Reshaping a nanobody against Exocyst complex component 7

The starting design is a nanobody (VHH) modelled against Exocyst complex component 7 from Macrostomum lignano. All the structures and binding effects described here come from computation, not from measurements in a laboratory.

Target sequence: MEKNKPLSQQRMASEMPGKLSEKDKALIKEKFKSFNEEFQAVHKTQVNYSVPDPELRKDLIRENKAFLLDRYAMFRDKYANVPFTSKKDKYIKFTKDDVERMLDEFFRGV

Starting nanobody: QVQLVETGGGLVQAGGSLRLSCATSGFTFSRSSQGWYRQAPGKERELVASIYGGDFTYYADSVKGRFTISRDNAKNTISLEMNSLKPDDTAVYYCNIYSSDYGRNDNWGQGTQVTVSS

Modelled complex:
Amino acid sequence: MEKNKPLSQQRMASEMPGKLSEKDKALIKEKFKSFNEEFQAVHKTQVNYSVPDPELRKDLIRENKAFLLDRYAMFRDKYANVPFTSKKDKYIKFTKDDVERMLDEFFRGV
Amino acid sequence: QVQLVETGGGLVQAGGSLRLSCATSGFTFSRSSQGWYRQAPGKERELVASIYGGDFTYYADSVKGRFTISRDNAKNTISLEMNSLKPDDTAVYYCNIYSSDYGRNDNWGQGTQVTVSS
């Protein structure tokens, strides 16, 4: 999770207990926007991707969940109480359950 | 376990409309994702429409522009408005709710039959 964050000067709340700079807020917004856009695009393509073997399909979904769910939850929780925006629902768009459901929908193409 | 009850199915002529409804009980509705699936005889259950993170919706290409998913968090209901119905839409329709709060086993209702005659 922390590896996926571009911390150019490490001025995030954990190192600067004062108010976030506008540059820090923009970086956090950009991380959520990038994740939201990329994951929605991946979901759109993977829902229609064909994996006809039910056991392989289950294995692939399990691997995707093992990789992503805890990493996303930690990333989301890190910023849940950080005041980077007045519009948190716009940026923290998905719950962990949303992401899990979207992963379960993969590979349903004919 | 969550109880899900689908209603509003029936027999309709091609080009007609139906509104499906799903009553839910047993968990915090606003913190869950919701969707509609369908299963035709001899086919796997397929995603029709889903609603996530507030205002994000997804529609299968086969129904886009014809179907509309909505939810009422105060009444714990999910709806699917179906317009311009085609014989290929004939299936059992299921609502689905996803939440870690109650486990993820068997979070489907019994379904409601939609039959579209040509």
């Amino acid at each position: 999770m922390e590896k996926n964050k571009p911390l150019s000067q490490q001025r995030m709340a954990s190192e600067m207990p004062g108010k976030l700079s506008e540059k820090d807020k923009a970086l956090i917004k950009e991380k959520f926007k990038s994740f939201n856009e990329e994951f929605q695009a991946v979901h759109k393509t993977q829902v229609n991707y064909s994996v006809p073997d039910p056991e392989l399909r289950k294995d692939l979904i399990r691997e995707n969940k093992a990789f992503l769910l805890d990493r996303y939850a930690m990333f989301r929780d890190k910023y849940a109480n950080v005041p980077f925006t007045s519009k948190k629902d716009k940026y923290i768009k998905f719950t962990k359950d949303d992401v899990e459901r979207m992963l379960d929908e993969f590979f349903r193409g004919v | 376990q969550v109880q899900l009850v689908e209603t509003g199915g029936g027999l309709v002529q091609a080009g007609g409309s139906l509104r499906l409804s799903c009553a839910t009980s047993g968990f915090t509705f606003s913190r869950s994702s919701q969707g509609w699936y369908r299963q035709a005889p001899g086919k796997e259950r397929e995603l029709v429409a889903s609603i996530y993170g507030g205002d994000f919706t997804y529609y299968a290409d086969s129904v886009k522009g014809r179907f509309t998913i909505s939810r009422d968090n105060a009444k714990n209901t999910i709806s699917l408005e179906m317009n311009s119905l085609k014989p290929d839409d004939t299936a059992v329709y299921y609502c689905n709710i996803y939440s870690s709060d109650y486990g993820r086993n068997d979070n489907w209702g019994q379904g409601t039959q939609v039959t579209v005659s040509s």

Residues are numbered sequentially along each chain, not by an antibody scheme. The nanobody sits against a charged target helix that carries D97, D98, E100, R101 and E105. Its CDR3 meets this helix through Y98 and S100, CDR1 through S33, and the framework through Y37 and L47. In CDR2, Y52 and G53 touch the same helix, while F56 and Y58 reach a second one bearing the target's Q40, H43 and V47.

Each mutant is built on, and compared with, the baseline, meaning the best design so far.

1. What does Y98I do in CDR3? The mutant ranks lower than the baseline. The tyrosine rests against the target's E100, R101 and D104 and hydrogen-bonds to D104. Isoleucine has neither a flat ring nor a hydroxyl, which may explain the drop, but the mutant cannot be placed reliably enough to tell.

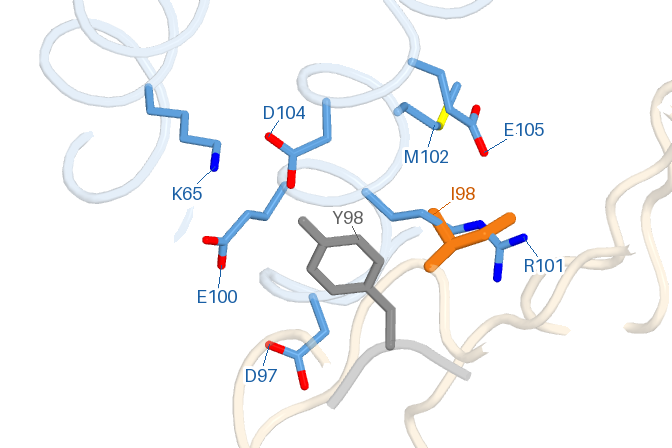
Y98I laid onto the earlier pose near target E100, R101 and D104, with the old side chain gray, the new one orange and target residues blue. These views use one predicted model apiece and draw its polar contacts as dashes; some don't hold up in repeat predictions, and the text doesn't count them.

2. How does S100T, further along CDR3, fare? It is computed to be unfavorable. The serine hydrogen-bonds to the target's D97 through both side-chain and backbone contacts. Threonine retains a hydroxyl and adds a methyl group, but its pose is too uncertain to show what that changes.

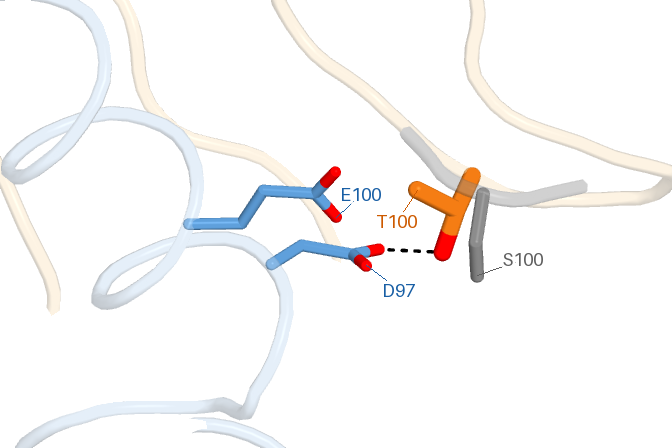
S100T beside target D97 and E100.

3. What happens with Y52L in CDR2? This replacement is predicted to destabilize the complex. Y52 lies against the target's F94, D98, R101 and M102 and hydrogen-bonds to E105. No dependable pose emerges for leucine, which is probably too short and nonpolar to serve such a mixed surface.

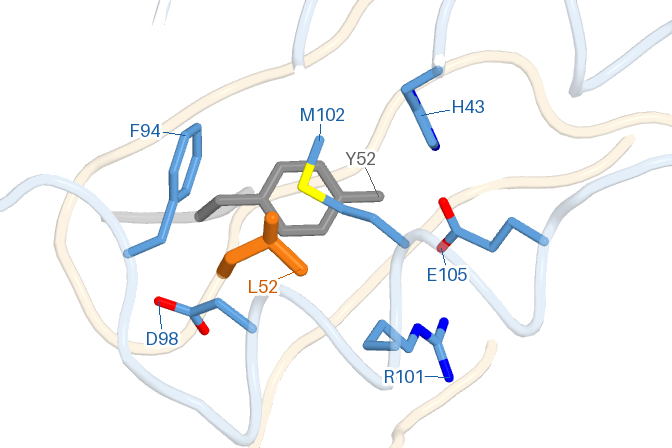
Y52L among target F94, D98, R101, M102 and E105.

4. And G53D, next door? The mutant ranks lower. The glycine's backbone hydrogen-bonds to the target's D98, so an aspartate here would plausibly add bulk and negative charge beside an acid. That remains an inference, since the mutant's placement is unclear.

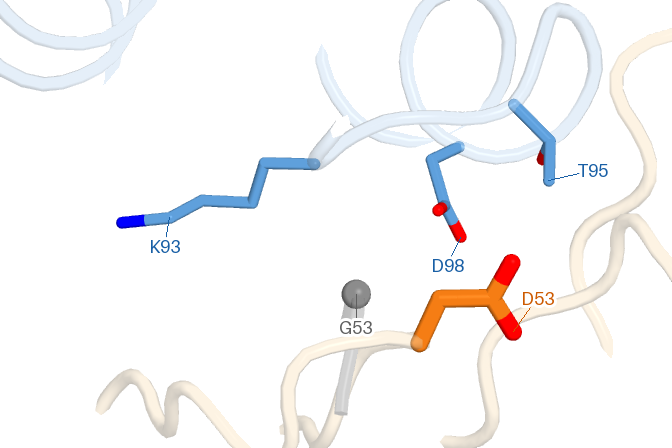
G53D laid onto the earlier pose near target K93, T95 and D98.

5. What comes of adding a hydroxyl in CDR2 with F56Y? It is predicted to stabilize the complex greatly, and the mutant becomes the baseline. Phenylalanine touches the target's Q40 and F94. Tyrosine keeps those contacts, extends to K44 and M102, and hydrogen-bonds to H43. It seems well matched to a site that offers nonpolar surface for the ring and a polar partner for its tip.

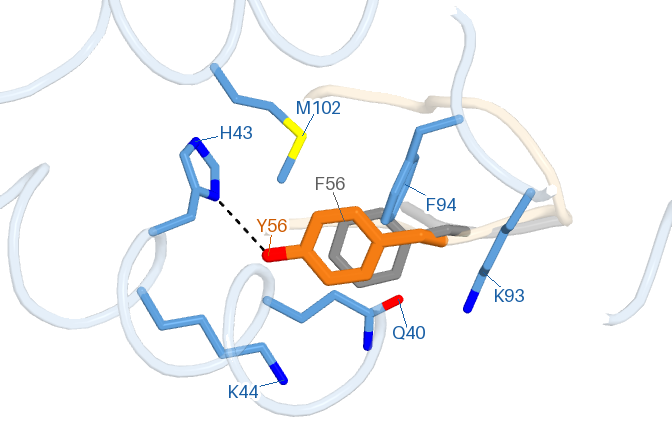
F56Y with target Q40, H43, K44, F94 and M102.

6. How does Y52E compare with the new baseline? It ranks far lower. By now the tyrosine also touches the target's H43. Glutamate could in principle pair with the target's R101, but it removes the ring and brings negative charge toward D98 and E105. Its pose is unreliable, though together with Y52L the result suggests that this site favors an aromatic residue.

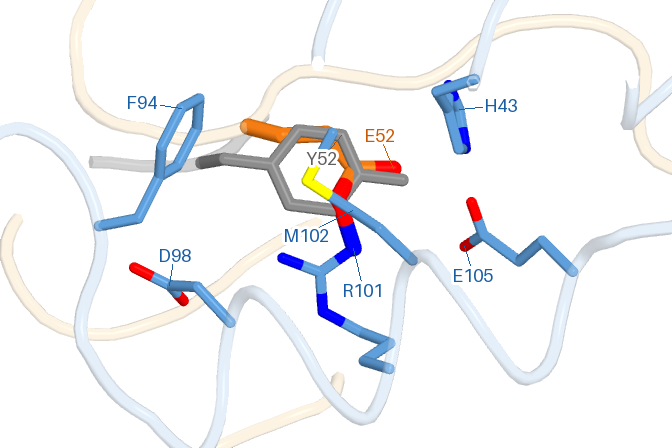
Y52E among target H43, F94, D98, R101, M102 and E105.

7. What is the effect of S100K? The ranking is essentially unchanged, and serine stays. Lysine gives up the hydrogen bonds to the target's D97 and only grazes it, forming no salt bridge. Those bonds therefore appear dispensable, at least when a positive charge is nearby.

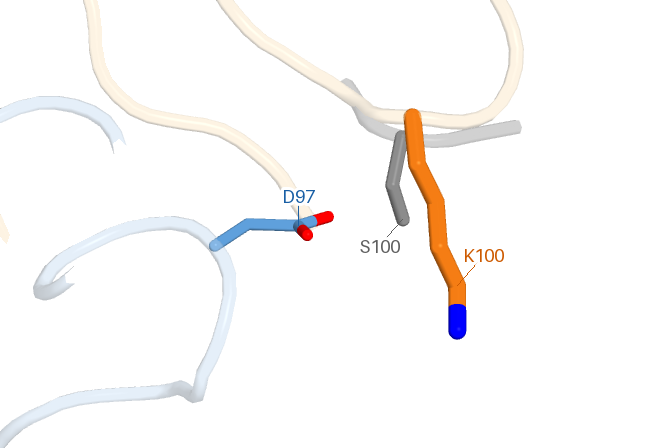
S100K beside target D97.

8. Where does Q34K in CDR1 lead? It is computed to be favorable and joins F56Y in the baseline. The glutamine only brushes the target's R101, and the lysine has no persistent target contact, so the effect is probably indirect. Elsewhere, the nanobody's D55 gains a salt bridge to the target's K93, S33 hydrogen-bonds to D98, and Y37 settles against E105. Backbone hydrogen bonds linking the nanobody's S33 and N96 to target R101 disappear, as does the bond from Y52 to target E105. No one of these shifts can be singled out as the cause.

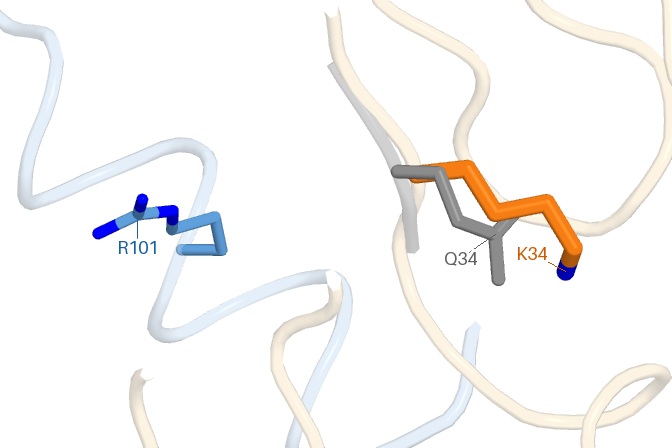
Q34K near target R101.

9. What about D101S in the nanobody's CDR3? The mutant ranks far lower. Neither aspartate nor serine holds a lasting contact with the target, but the salt bridge between the nanobody's D106 and the target's R101 is lost. The aspartate may help shape the loop, although the contacts do not fully account for so large a drop.

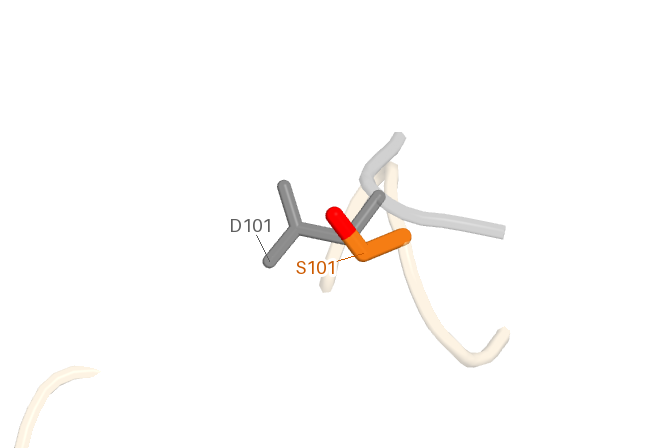
D101S, with no target residue close enough to be drawn.

10. How does a different ring, Y98H, perform? It is computed to be strongly unfavorable. In this baseline, the tyrosine lies against the target's D97, E100 and R101 and hydrogen-bonds to E100. Histidine keeps all of that except the R101 contact. The nanobody's S50 and Y52 gain hydrogen bonds to target E105 while Y37 lets go of it, and S33 switches its bond from target D98 to R101. Taken with Y98I, this suggests that a large ring against the arginine matters.

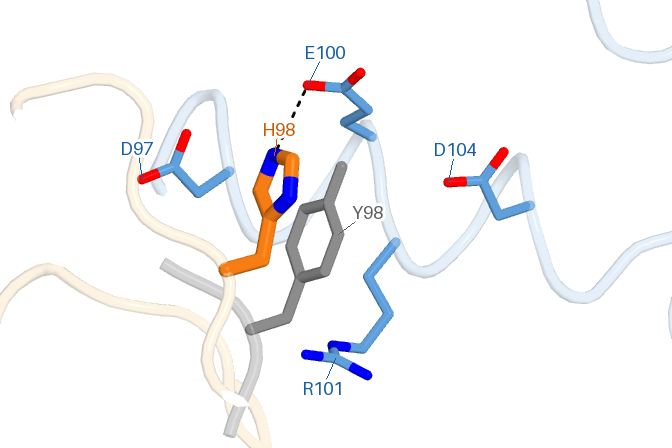
Y98H with target D97, E100, R101 and D104.

11. What does S100T do now that Q34K/F56Y is in place? Again it ranks lower. Threonine preserves serine's hydrogen bonds to the target's D97 and adds some packing there, yet the nanobody's D106 loses its salt bridge to target R101. The branched side chain may be nudging CDR3 out of position.

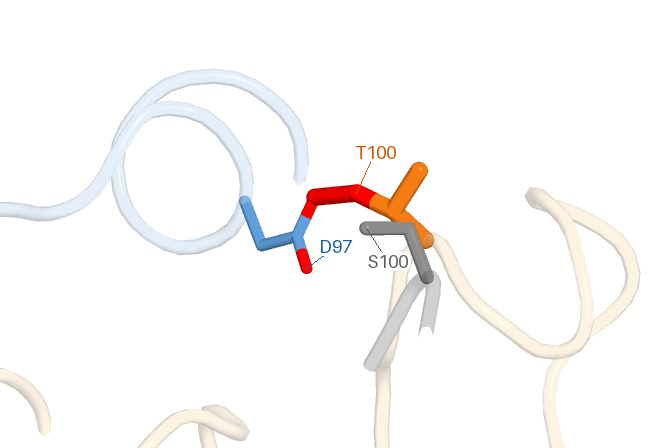
S100T beside target D97.

12. What follows from D106Q in CDR3? The replacement is predicted to destabilize the complex. The aspartate forms a salt bridge with the target's R101, whereas neutral glutamine finds no stable partner on the target. Hydrogen bonds return from the nanobody's S33 to target R101 and from Y52 to E105, while Y37 loses its packing against E105. The missing charge pair is the likeliest cost.

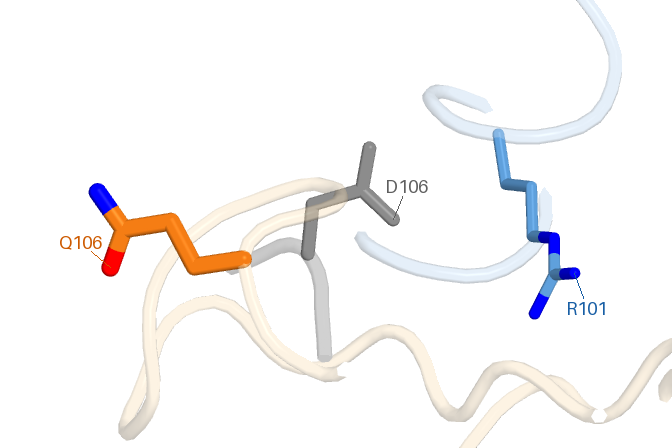
D106Q beside target R101.

13. And the same swap in CDR2, D55Q? This is computed to be unfavorable. The salt bridge to the target's K93 vanishes, and glutamine makes no lasting contact in its place. The nanobody's R31 and S33 pick up contacts around target T95, D97 and D98, but Y37 loses E105 and Y98 loses its hydrogen bond to E100. The charge pair may help hold the whole nanobody in position.

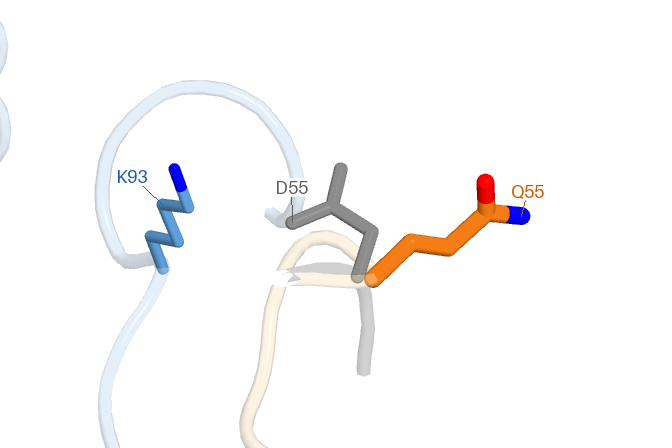
D55Q beside target K93.

14. How does S100R turn out? The mutant ranks lower. Arginine keeps the backbone hydrogen bond to the target's D97 and forms a salt bridge with it, and the nanobody's Y52 regains its bond to target E105. However, Y37 no longer rests against E105, and the bridge from D106 to target R101 breaks, as it does with threonine. Since lysine was tolerated on an earlier baseline, size or charge alone is an unlikely explanation, and the cost may lie in these disturbed contacts.

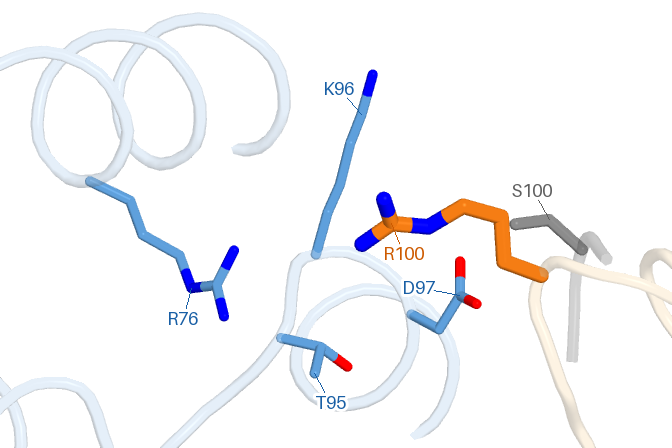
S100R with target R76, T95, K96 and D97.

15. What does Y56Q do in CDR2? It is predicted to destabilize the complex severely. Tyrosine spans the target's Q40, H43, K44, F94 and M102 and hydrogen-bonds to H43, while glutamine merely skims K93. The salt bridges from the nanobody's D55 and D106 both go, and Y98 shifts its hydrogen bond from target E100 to D104. A polar tip without the ring apparently cannot anchor this site.

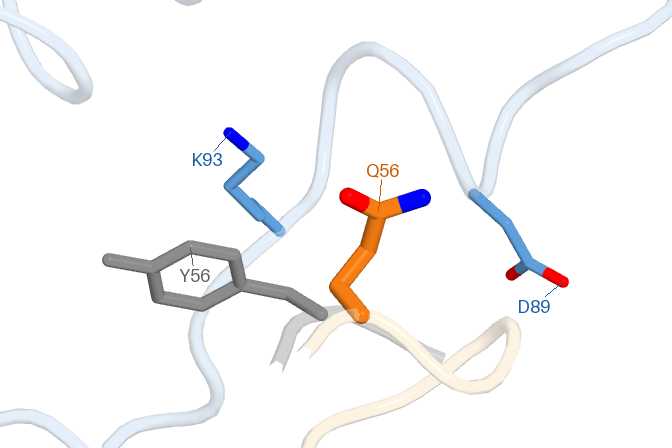
Y56Q near target D89 and K93, with the old binder laid onto the new pose.

16. How does S33D in CDR1 fare? It ranks far lower. The serine hydrogen-bonds to the target's D98 and sits against R101. Aspartate might be drawn to the arginine, but it would also face an acid with no hydroxyl to donate a hydrogen bond. Repulsion is a reasonable guess, though the mutant has no trustworthy pose.

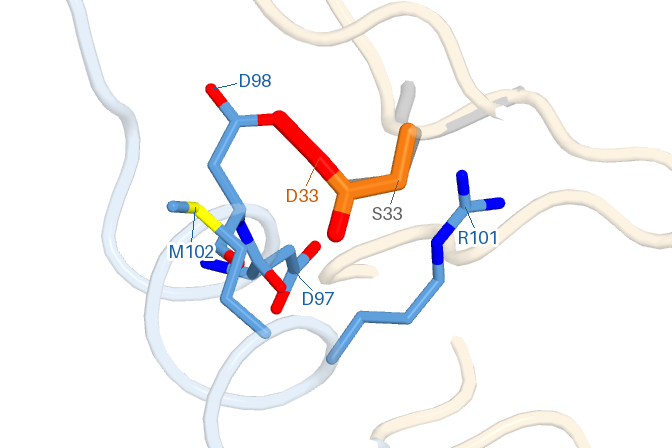
S33D among target D97, D98, R101 and M102.

The best design overall is Q34K/F56Y. It ranks far higher than the start, and its predicted interface is of moderate confidence.

Final nanobody: QVQLVETGGGLVQAGGSLRLSCATSGFTFSRSSKGWYRQAPGKERELVASIYGGDYTYYADSVKGRFTISRDNAKNTISLEMNSLKPDDTAVYYCNIYSSDYGRNDNWGQGTQVTVSS

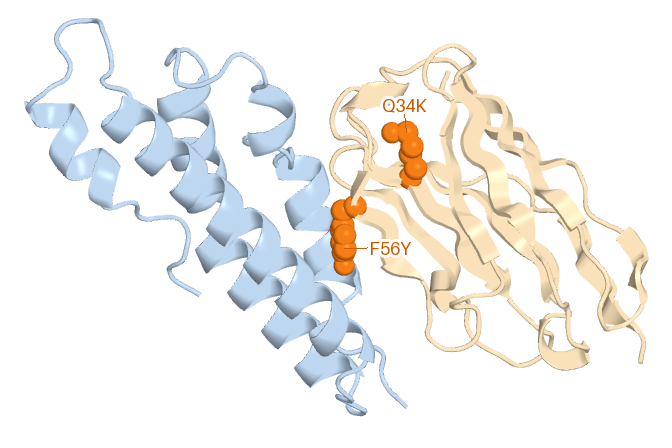
The whole final complex, with the target pale blue, the nanobody pale orange and the side chains at 34 and 56 as orange spheres.

For this target, the predictions favor tyrosines at three nanobody positions: 56 between the target's H43, F94 and M102, 52 across F94, D98, R101 and M102, and 98 against E100 and R101. Every alternative tried at these positions ranks lower. The nanobody's Y37, L47, Y58 and N96 also contribute contacts but were not varied.

Around that core, the predictions favor aspartates at nanobody positions 55 and 106, paired with the target's K93 and R101. They also prefer the nanobody's K34 and D101, although neither holds a steady target contact. Near the target's D98, keep the small, uncharged S33 and G53, and avoid acids at 33, 52 and 53. At nanobody position 100, serine and lysine are computed to be comparable, while threonine and arginine are best avoided: a new local contact is not necessarily worth disturbing the rest of the interface.